Student: The target is a Campylobacter protein annotated as containing an integrase DNA-binding domain. Where is the binding site?

Tutor: It spans one face of a helix near the C-terminus, along with neighbouring loops and a short strand. All structures and binding changes here are a computational model's predictions, not observations.

Student: The target sequence is: MSNIAKTFLQDRDIKKLIPKERQHKRAVGNPKELYIFVNPKGTKTFSLKYKPSTYDKEQYIKIGQWRENIFTTQIARQKAIQILIEINNGKDIHTLRDEKR

The starting binder, a nanobody numbered sequentially along its chain, is: QVQLQESGGGLVQAGGSLRLSCAASGSISDDNAVGWYRQAPGKQREFVAISYDDIIFYAGSVKGRFTISRDNAKNTVYLQMNSLEPEDTAVYYCNVLRGARFYWGQGTQVTVSA

Predicted complex (target, then binder):
Amino acid sequence: MSNIAKTFLQDRDIKKLIPKERQHKRAVGNPKELYIFVNPKGTKTFSLKYKPSTYDKEQYIKIGQWRENIFTTQIARQKAIQILIEINNGKDIHTLRDEKR
Amino acid sequence: QVQLQESGGGLVQAGGSLRLSCAASGSISDDNAVGWYRQAPGKQREFVAISYDDIIFYAGSVKGRFTISRDNAKNTVYLQMNSLEPEDTAVYYCNVLRGARFYWGQGTQVTVSA
Repeated sequence: MSNIAKTFLQDRDIKKLIPKERQHKRAVGNPKELYIFVNPKGTKTFSLKYKPSTYDKEQYIKIGQWRENIFTTQIARQKAIQILIEINNGKDIHTLRDEKR
Repeated sequence: QVQLQESGGGLVQAGGSLRLSCAASGSISDDNAVGWYRQAPGKQREFVAISYDDIIFYAGSVKGRFTISRDNAKNTVYLQMNSLEPEDTAVYYCNVLRGARFYWGQGTQVTVSA
């Protein structure tokens, strides 16, 4: 029960995701906000879930389409680093911190 | 919903070391992204370090000198800063990504004298 909650999907798990009549998503993990979206036509796209500093709805920042051996889960996790850094780099800390208060 | 408090800042001579701590009011799991940022007077906030699970990334200016770590049992994130230089002088902030939102601490001042 303890560390199993940190399990994240591997490329073999992404490959097994089956398209449905409507778009659906799965948590990939690492970071916890990493998701994979599966379209009805079979394309699979990594996205990062993010809620801006206001009370706006959550949004998903597109990372890239999964392509076996080309755009892997590891690549998506590395690109998530850059997105997270860009969100926080250079912005006014007081604006971002107002949500904490 | 998460409150963060940094501590461990202060005045240190160049070449010295400091360890910053960031205590969280709630549980932090290994796949919650945690990070350190800093802001020097008159400059924009800049990235220092980020970690989630087995992924760790540092700004080039601190790589090899700074180490991010965490103790989830204590809900605390650390930044070990070695070989400090005057250019490291800044207010250091920790953050955590939880529930798809970033939460930030109040900051702790680090001053490195020549």

The first mutant has serine in place of Arg101 and aspartate in place of Phe102, in the binder's CDR3. Arg101 lies against target Lys51 and hydrogen-bonds to Pro52's backbone; Phe102 sits among target Tyr50, Leu84, Ile87 and Asn88. Should it bind worse than the starting design?

Tutor: Yes, far worse, by prediction, with no reliable placement on the target. Burying a charge in that largely hydrophobic patch is a plausible cause, though the serine may contribute.

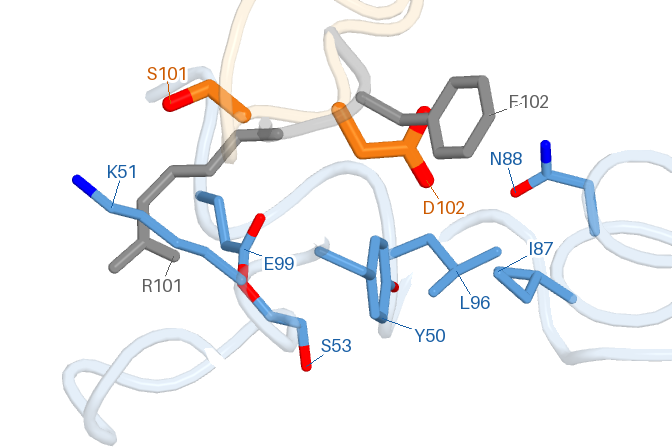
Binder Ser101 and Asp102 near target Tyr50, Lys51 and Ile87, with old side chains gray, new ones orange and target residues blue. Dashes in these pictures mark polar contacts in a single prediction; some don't hold up in repeat predictions, and the text doesn't count them.

Student: Can tyrosine in place of Phe57, lysine in place of Gly99 and leucine in place of Phe102 be regarded as beneficial? CDR2's Phe57 rests on target Ile81 and Ile85, Gly99 grazes target Glu33 and Lys51, and Phe102 sits as before.

Tutor: No, they are predicted to be very detrimental, leaving the binding mode uncertain. Leucine may underfill the ring's space, or lysine may crowd the loop.

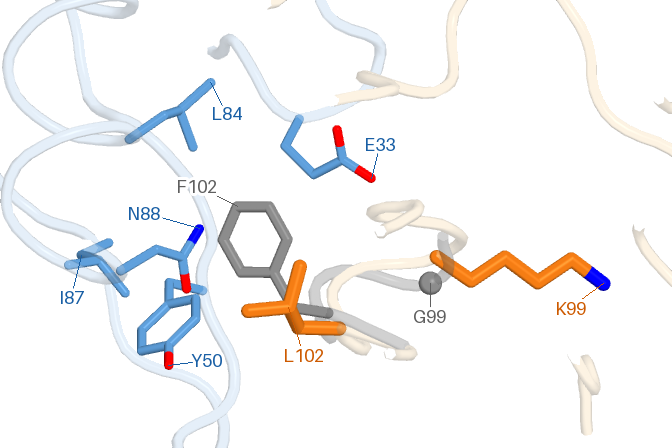
Binder Leu102 and Lys99 near target Glu33, Tyr50 and Leu84.

Student: Is binding predicted to improve with arginine in place of Ile50, a CDR2 residue touching target Leu84?

Tutor: No, it is far worse, and no convincing complex emerges. A long, charged side chain probably cannot be accommodated against this hydrophobic helix face.

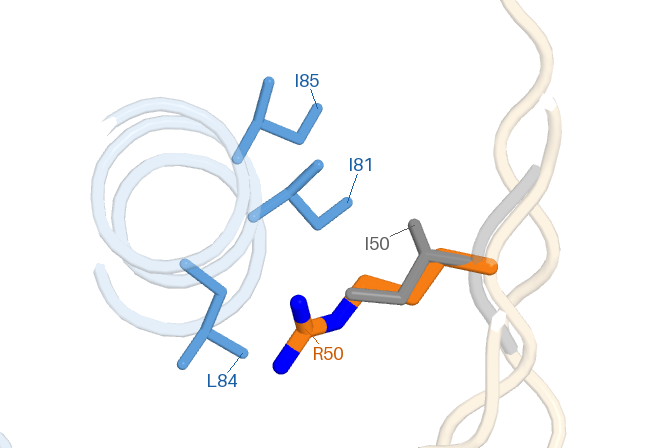
Binder Arg50 near target Ile81, Leu84 and Ile85.

Student: Should tyrosine in place of Phe57 alone, over target Ile81 and Ile85, bind worse than the current lead, still the starting design?

Tutor: No, the prediction is about the same, so the lead stays. The ring keeps both neighbours, and the hydroxyl seems to add nothing. The earlier triple mutant's loss therefore probably came from its CDR3 substitutions.

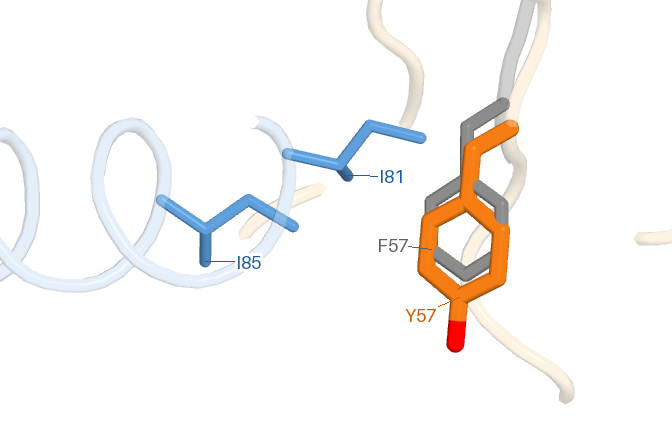
Binder Tyr57 beside target Ile81 and Ile85.

Student: Can leucine in place of Ile55, tyrosine in place of Phe57 and phenylalanine in place of Leu97 be considered beneficial? Ile55 touches target Arg77 and Ile81, Phe57 the target's isoleucine pair, and CDR3's Leu97 target Glu33 and Leu84.

Tutor: Yes, they are predicted to help, and this becomes the current lead. Leu55 meets target Arg77 and Gln78, Tyr57 keeps only Ile81, and Phe97 additionally reaches Tyr50. Binder Tyr37 and Gly99 gain hydrogen bonds to target Ile85 and Glu33 respectively, while Arg101 loses its bond to Pro52. The larger residue at 97 may fill space better, but this mutant cannot apportion credit.

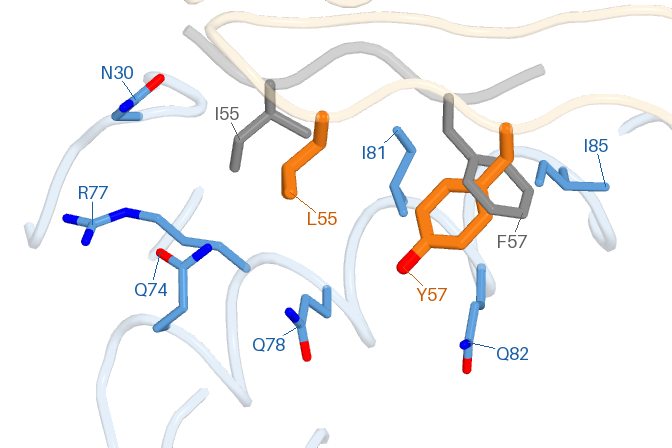
Binder Leu55 and Tyr57 beside target Arg77, Gln78 and Ile81.

Student: Is predicted binding better with arginine in place of Tyr52, tryptophan in place of Asp54 and alanine in place of Phe97? Tyr52 touches target Asn30, Pro31, Arg77 and Ile81, Asp54 has no stable partner, and Phe97 touches target Glu33, Tyr50 and Leu84.

Tutor: No, far worse, without a dependable docking arrangement. Alanine probably leaves a cavity, and the new arginine might repel target Arg77.

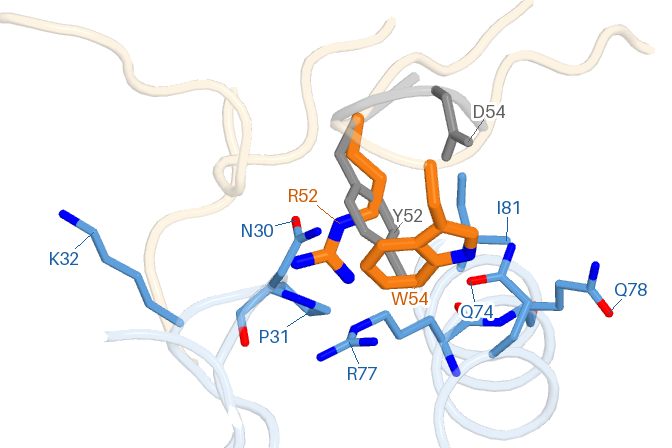
Binder Arg52 and Trp54 near target Asn30, Arg77 and Ile81.

Student: Should aspartate in place of Leu55 and glutamine in place of Ala100 weaken binding? Leu55 leans on target Arg77 and Gln78. Ala100 nestles against target Lys49, Tyr50 and Lys51, its backbone hydrogen-bonding to Glu33 and Lys51.

Tutor: Yes, greatly, in the model, which cannot settle on a complex. Glutamine may be too bulky so near the target's strand, and aspartate gives up a hydrophobic side chain.

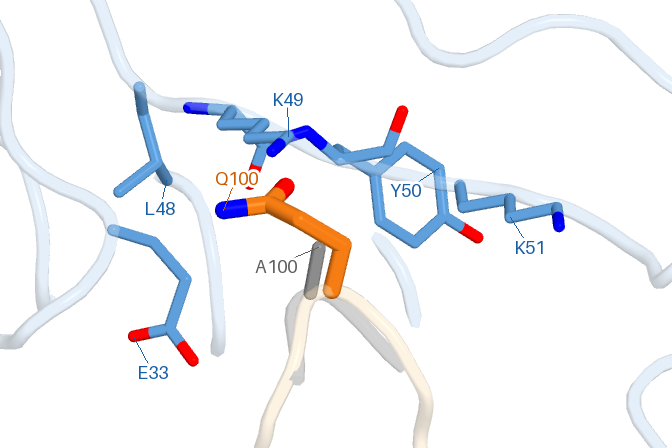
Binder Gln100 near target Glu33, Lys49 and Lys51.

Student: Are histidine in place of Tyr52, histidine in place of Phe97 and serine in place of Arg98 beneficial? The two rings sit as before, by target Ile81 and Leu84 respectively, and Arg98 only brushes target Glu33.

Tutor: No, they are predicted to be strongly detrimental, and the binder docks differently. His52 touches target Ile81 and hydrogen-bonds to Glu33, His97 bonds to Asn88, and Ser98 has no lasting contact. These polar bonds apparently fail to replace the former packing.

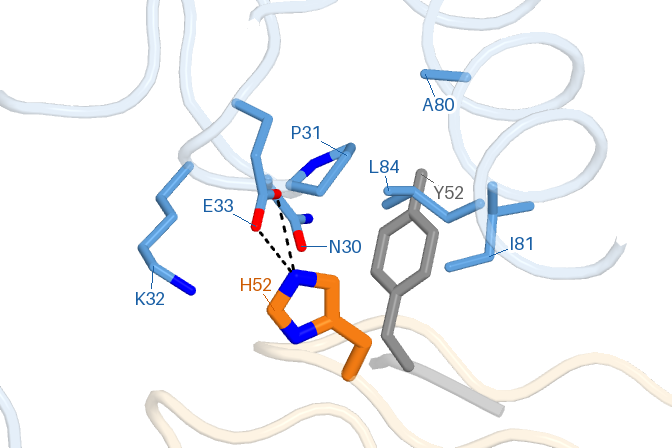
Binder His52 near target Glu33, Ile81 and Leu84.

Student: Does modelled binding improve with glutamine in place of Asp53, asparagine in place of Leu55 and arginine in place of Ala100? Asp53 hydrogen-bonds to target Asn30, Leu55 touches target Arg77 and Gln78, and Ala100 adjoins the target's strand.

Tutor: No, it is far worse, with no trustworthy orientation. Arginine would bring bulk and positive charge between target Lys49 and Lys51, although either CDR2 substitution could also hurt.

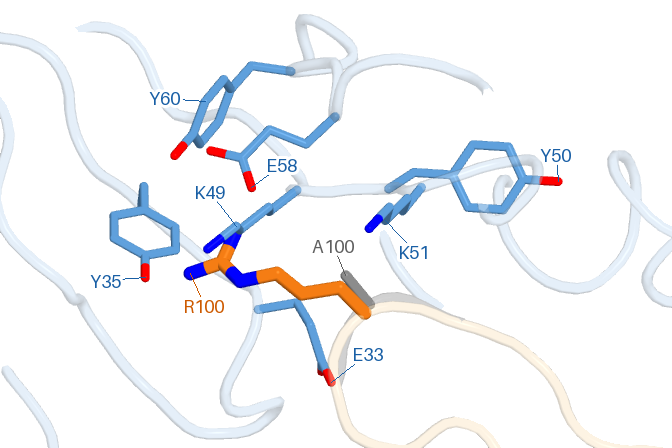
Binder Arg100 near target Glu33, Lys49 and Lys51.

Student: Should serine in place of Asp31 bind worse than the current lead? This CDR1 aspartate touches target Phe8, Asn30 and Lys32.

Tutor: No, it should bind better, and it becomes the lead. Ser31 keeps Phe8 and Lys32, loses Asn30, and forms a backbone hydrogen bond with Lys32. A neutral residue may be easier to bury beside Phe8.

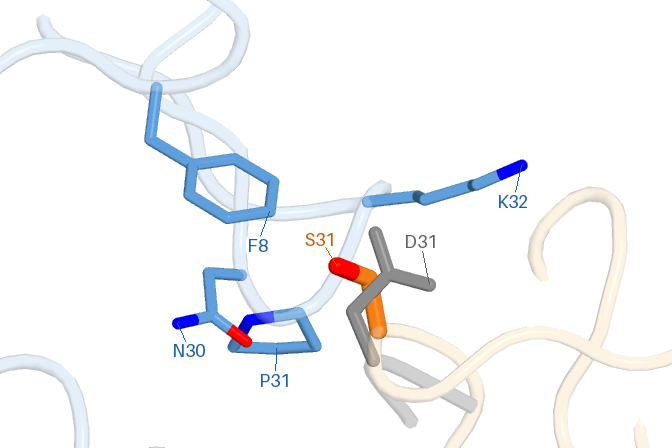
Binder Ser31 beside target Phe8, Asn30 and Lys32.

Student: Can tyrosine in place of Ser31 and serine in place of Tyr52 be regarded as beneficial? Ser31 has those contacts, while Tyr52 touches target Asn30, Pro31 and Ile81 and hydrogen-bonds to Arg77's backbone.

Tutor: Yes, the pair is predicted to be beneficial and is carried forward. Tyr31 lies against target Phe8 and Asn30, keeping the backbone bond to Lys32. Ser52 hydrogen-bonds to Asn30 and touches Ile81, which binder Leu55 now reaches too. That seems to outweigh binder Asp53 losing its hold on Asn30 and its salt bridge with Arg77, though neither substitution is isolated.

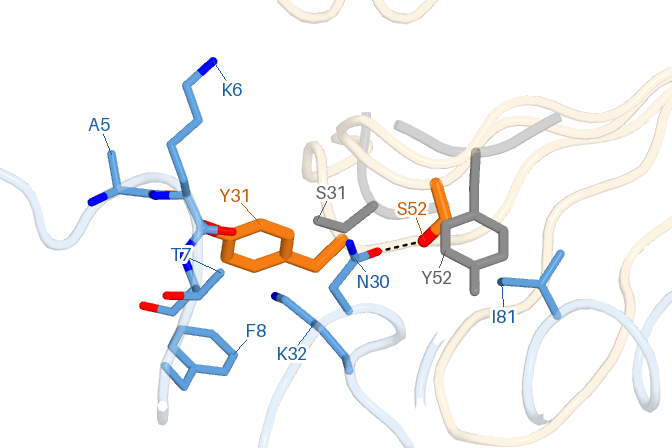
Binder Tyr31 and Ser52 beside target Phe8, Asn30 and Ile81.

Student: Is binding expected to improve with phenylalanine in place of Ile50, threonine in place of Ala100 and tyrosine in place of Arg101? Ile50 now rests on target Ile81 and Ile85, Ala100 on the target's strand, and Arg101 on target Lys51 despite their like charges.

Tutor: No, it is far worse, and the placement is unreliable. Phenylalanine or the branched threonine may crowd close-fitting positions.

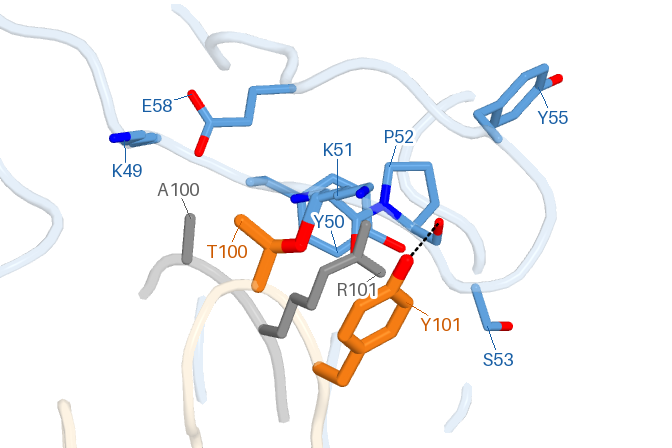
Binder Thr100 and Tyr101 near target Lys49, Tyr50 and Lys51.

Student: Should glutamate in place of Phe102, amid target Tyr50, Leu84, Ile87 and Asn88, weaken binding?

Tutor: Yes, sharply, by prediction, with no well-defined complex. This lone substitution suggests the patch needs hydrophobic bulk. The earlier leucine mutant hints that a ring matters, though it carried other changes.

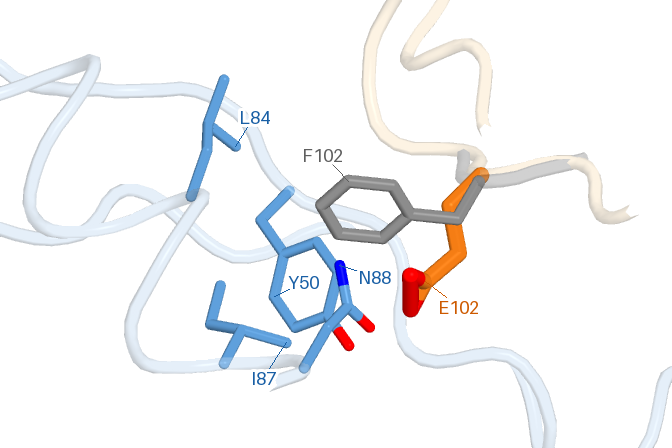
Binder Glu102 near target Tyr50, Leu84, Ile87 and Asn88.

Student: Are arginine in place of Ser29, glutamine in place of Tyr31 and lysine in place of Arg101 beneficial? Ser29 skims target Lys32, Tyr31 touches target Phe8 and Asn30, and Arg101 touches target Lys51.

Tutor: No, they are predicted to be inconsequential, so the lead stands. Arg29 finds no steady partner, and Lys101 stays against Lys51. Gln31 touches Phe8, Gly29, Asn30 and Lys32, hydrogen-bonding to the backbone of the last two. Position 31 apparently accepts varied neutral residues.

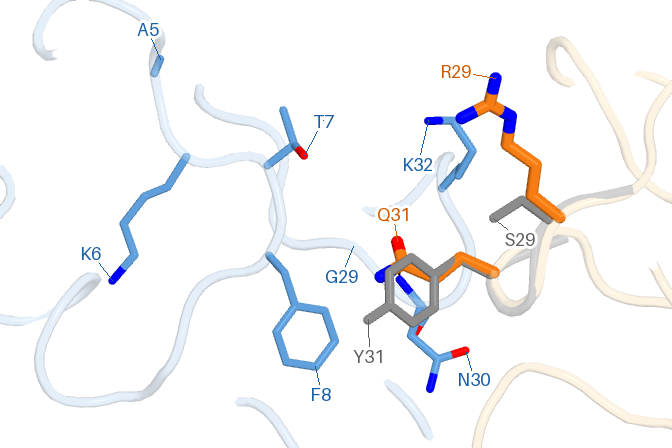
Binder Gln31 and Arg29 near target Phe8, Asn30 and Lys32.

Student: Is predicted binding better with isoleucine in place of Ser52 and glycine in place of Ala100? Ser52 hydrogen-bonds to target Asn30 and touches Ile81; Ala100's contacts span target Glu33 and Lys49 to Lys51.

Tutor: No, worse. Ile52 touches Asn30, Pro31 and Ile81 without serine's hydrogen bonds. Gly100 keeps its backbone bonds but loses the packing against the strand. Either loss could be responsible, and binder Asp53 regaining its bonds to Asn30 and Arg77 does not compensate.

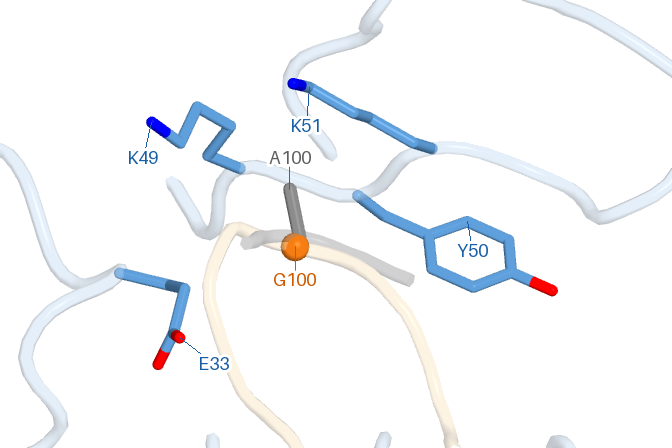
Binder Gly100 beside target Glu33, Lys49, Tyr50 and Lys51.

Student: Should glutamine in place of Asn32, aspartate in place of Phe97 and valine in place of Gly99 weaken binding? Asn32 grazes target Lys32 and Glu33, Phe97 touches target Glu33, Tyr50 and Leu84, and Gly99's backbone hydrogen-bonds to Glu33.

Tutor: Yes, the predicted loss is large, and no credible arrangement appears. Aspartate would put like charge beside Glu33, and valine might distort the loop.

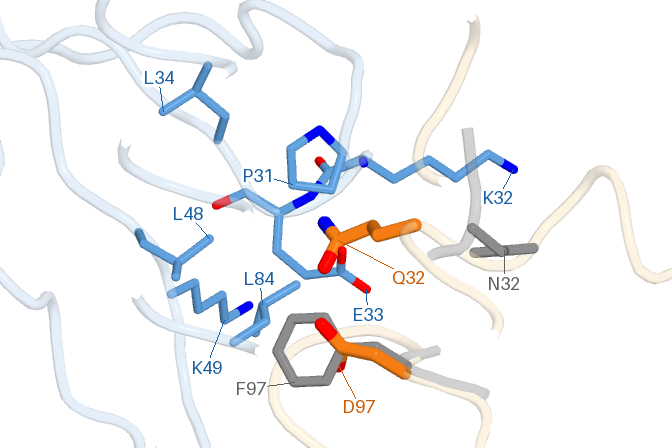
Binder Asp97 and Gln32 near target Lys32, Glu33 and Leu84.

Student: Can leucine in place of Phe97 alone, beside target Glu33, Tyr50 and Leu84, be regarded as beneficial?

Tutor: No, it is predicted to be detrimental. Leucine keeps Glu33 and Leu84 but misses Tyr50, and binder framework residues Tyr37, Gln44 and Arg45 lose hydrogen bonds to the target's backbone. This reversion supports the ring's share in the earlier gain, perhaps through seating the whole binder better.

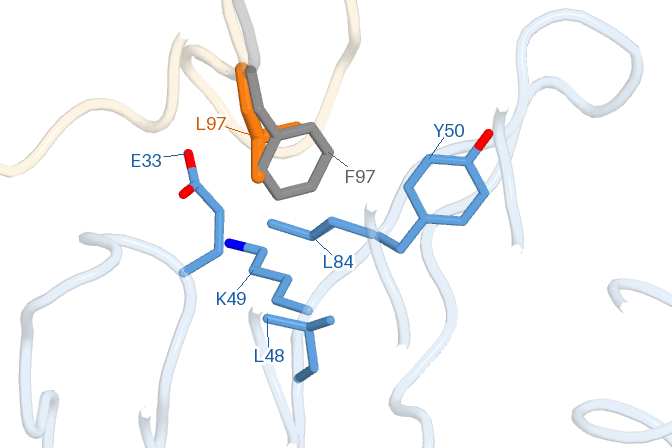
Binder Leu97 near target Glu33, Tyr50 and Leu84.

Student: Does modelled binding improve with proline in place of Phe97, among those same target residues?

Tutor: No, it is far worse, with no clear binding mode. Proline removes the aromatic ring and constrains the backbone, probably disturbing the base of CDR3.

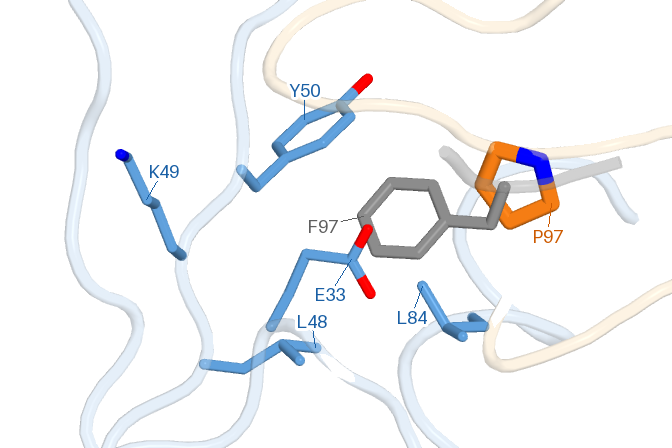
Binder Pro97 near target Glu33, Tyr50 and Leu84.

Student: Which design comes out best overall?

Tutor: The one carrying Tyr31, Ser52, Leu55, Tyr57 and Phe97. It has a confidently modelled interface and is predicted to bind far better than the start. Its sequence is: QVQLQESGGGLVQAGGSLRLSCAASGSISDYNAVGWYRQAPGKQREFVAISSDDLIYYAGSVKGRFTISRDNAKNTVYLQMNSLEPEDTAVYYCNVFRGARFYWGQGTQVTVSA

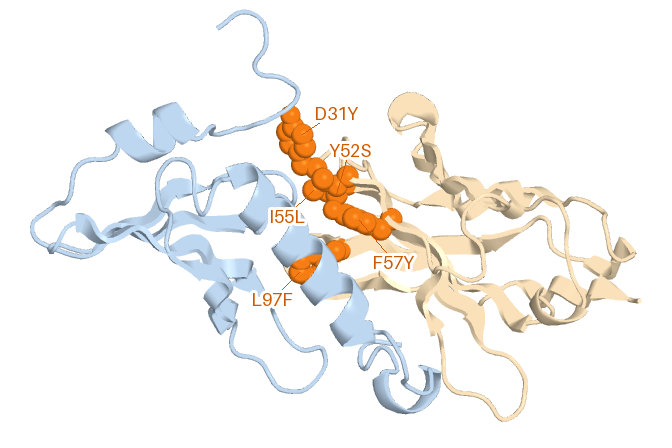
The final complex, target pale blue and binder pale orange, with side chains that differ from the start as orange spheres.

Student: What does this target want from a binder?

Tutor: The predictions favor phenylalanines at binder positions 97 and 102, against target Tyr50 and Leu84, and hydrophobic cover for target Ile81 and Ile85 from Ile50, Leu55 and either ring at 57. Binder framework residues Tyr37, Arg45, Phe47 and Trp104 extend the interface around target Ile85 and Asn88.

They also favor a neutral residue at binder position 31, beside target Phe8, with serine at 52 working alongside Tyr31 to engage target Asn30. Binder Gly99 and Ala100 seem best kept small, their backbones bonding to target Glu33 and, for Ala100, Lys51, although neither is varied alone. Avoid charge at 50 or 102, a smaller side chain or proline at 97, and probably bulk at 99 or 100.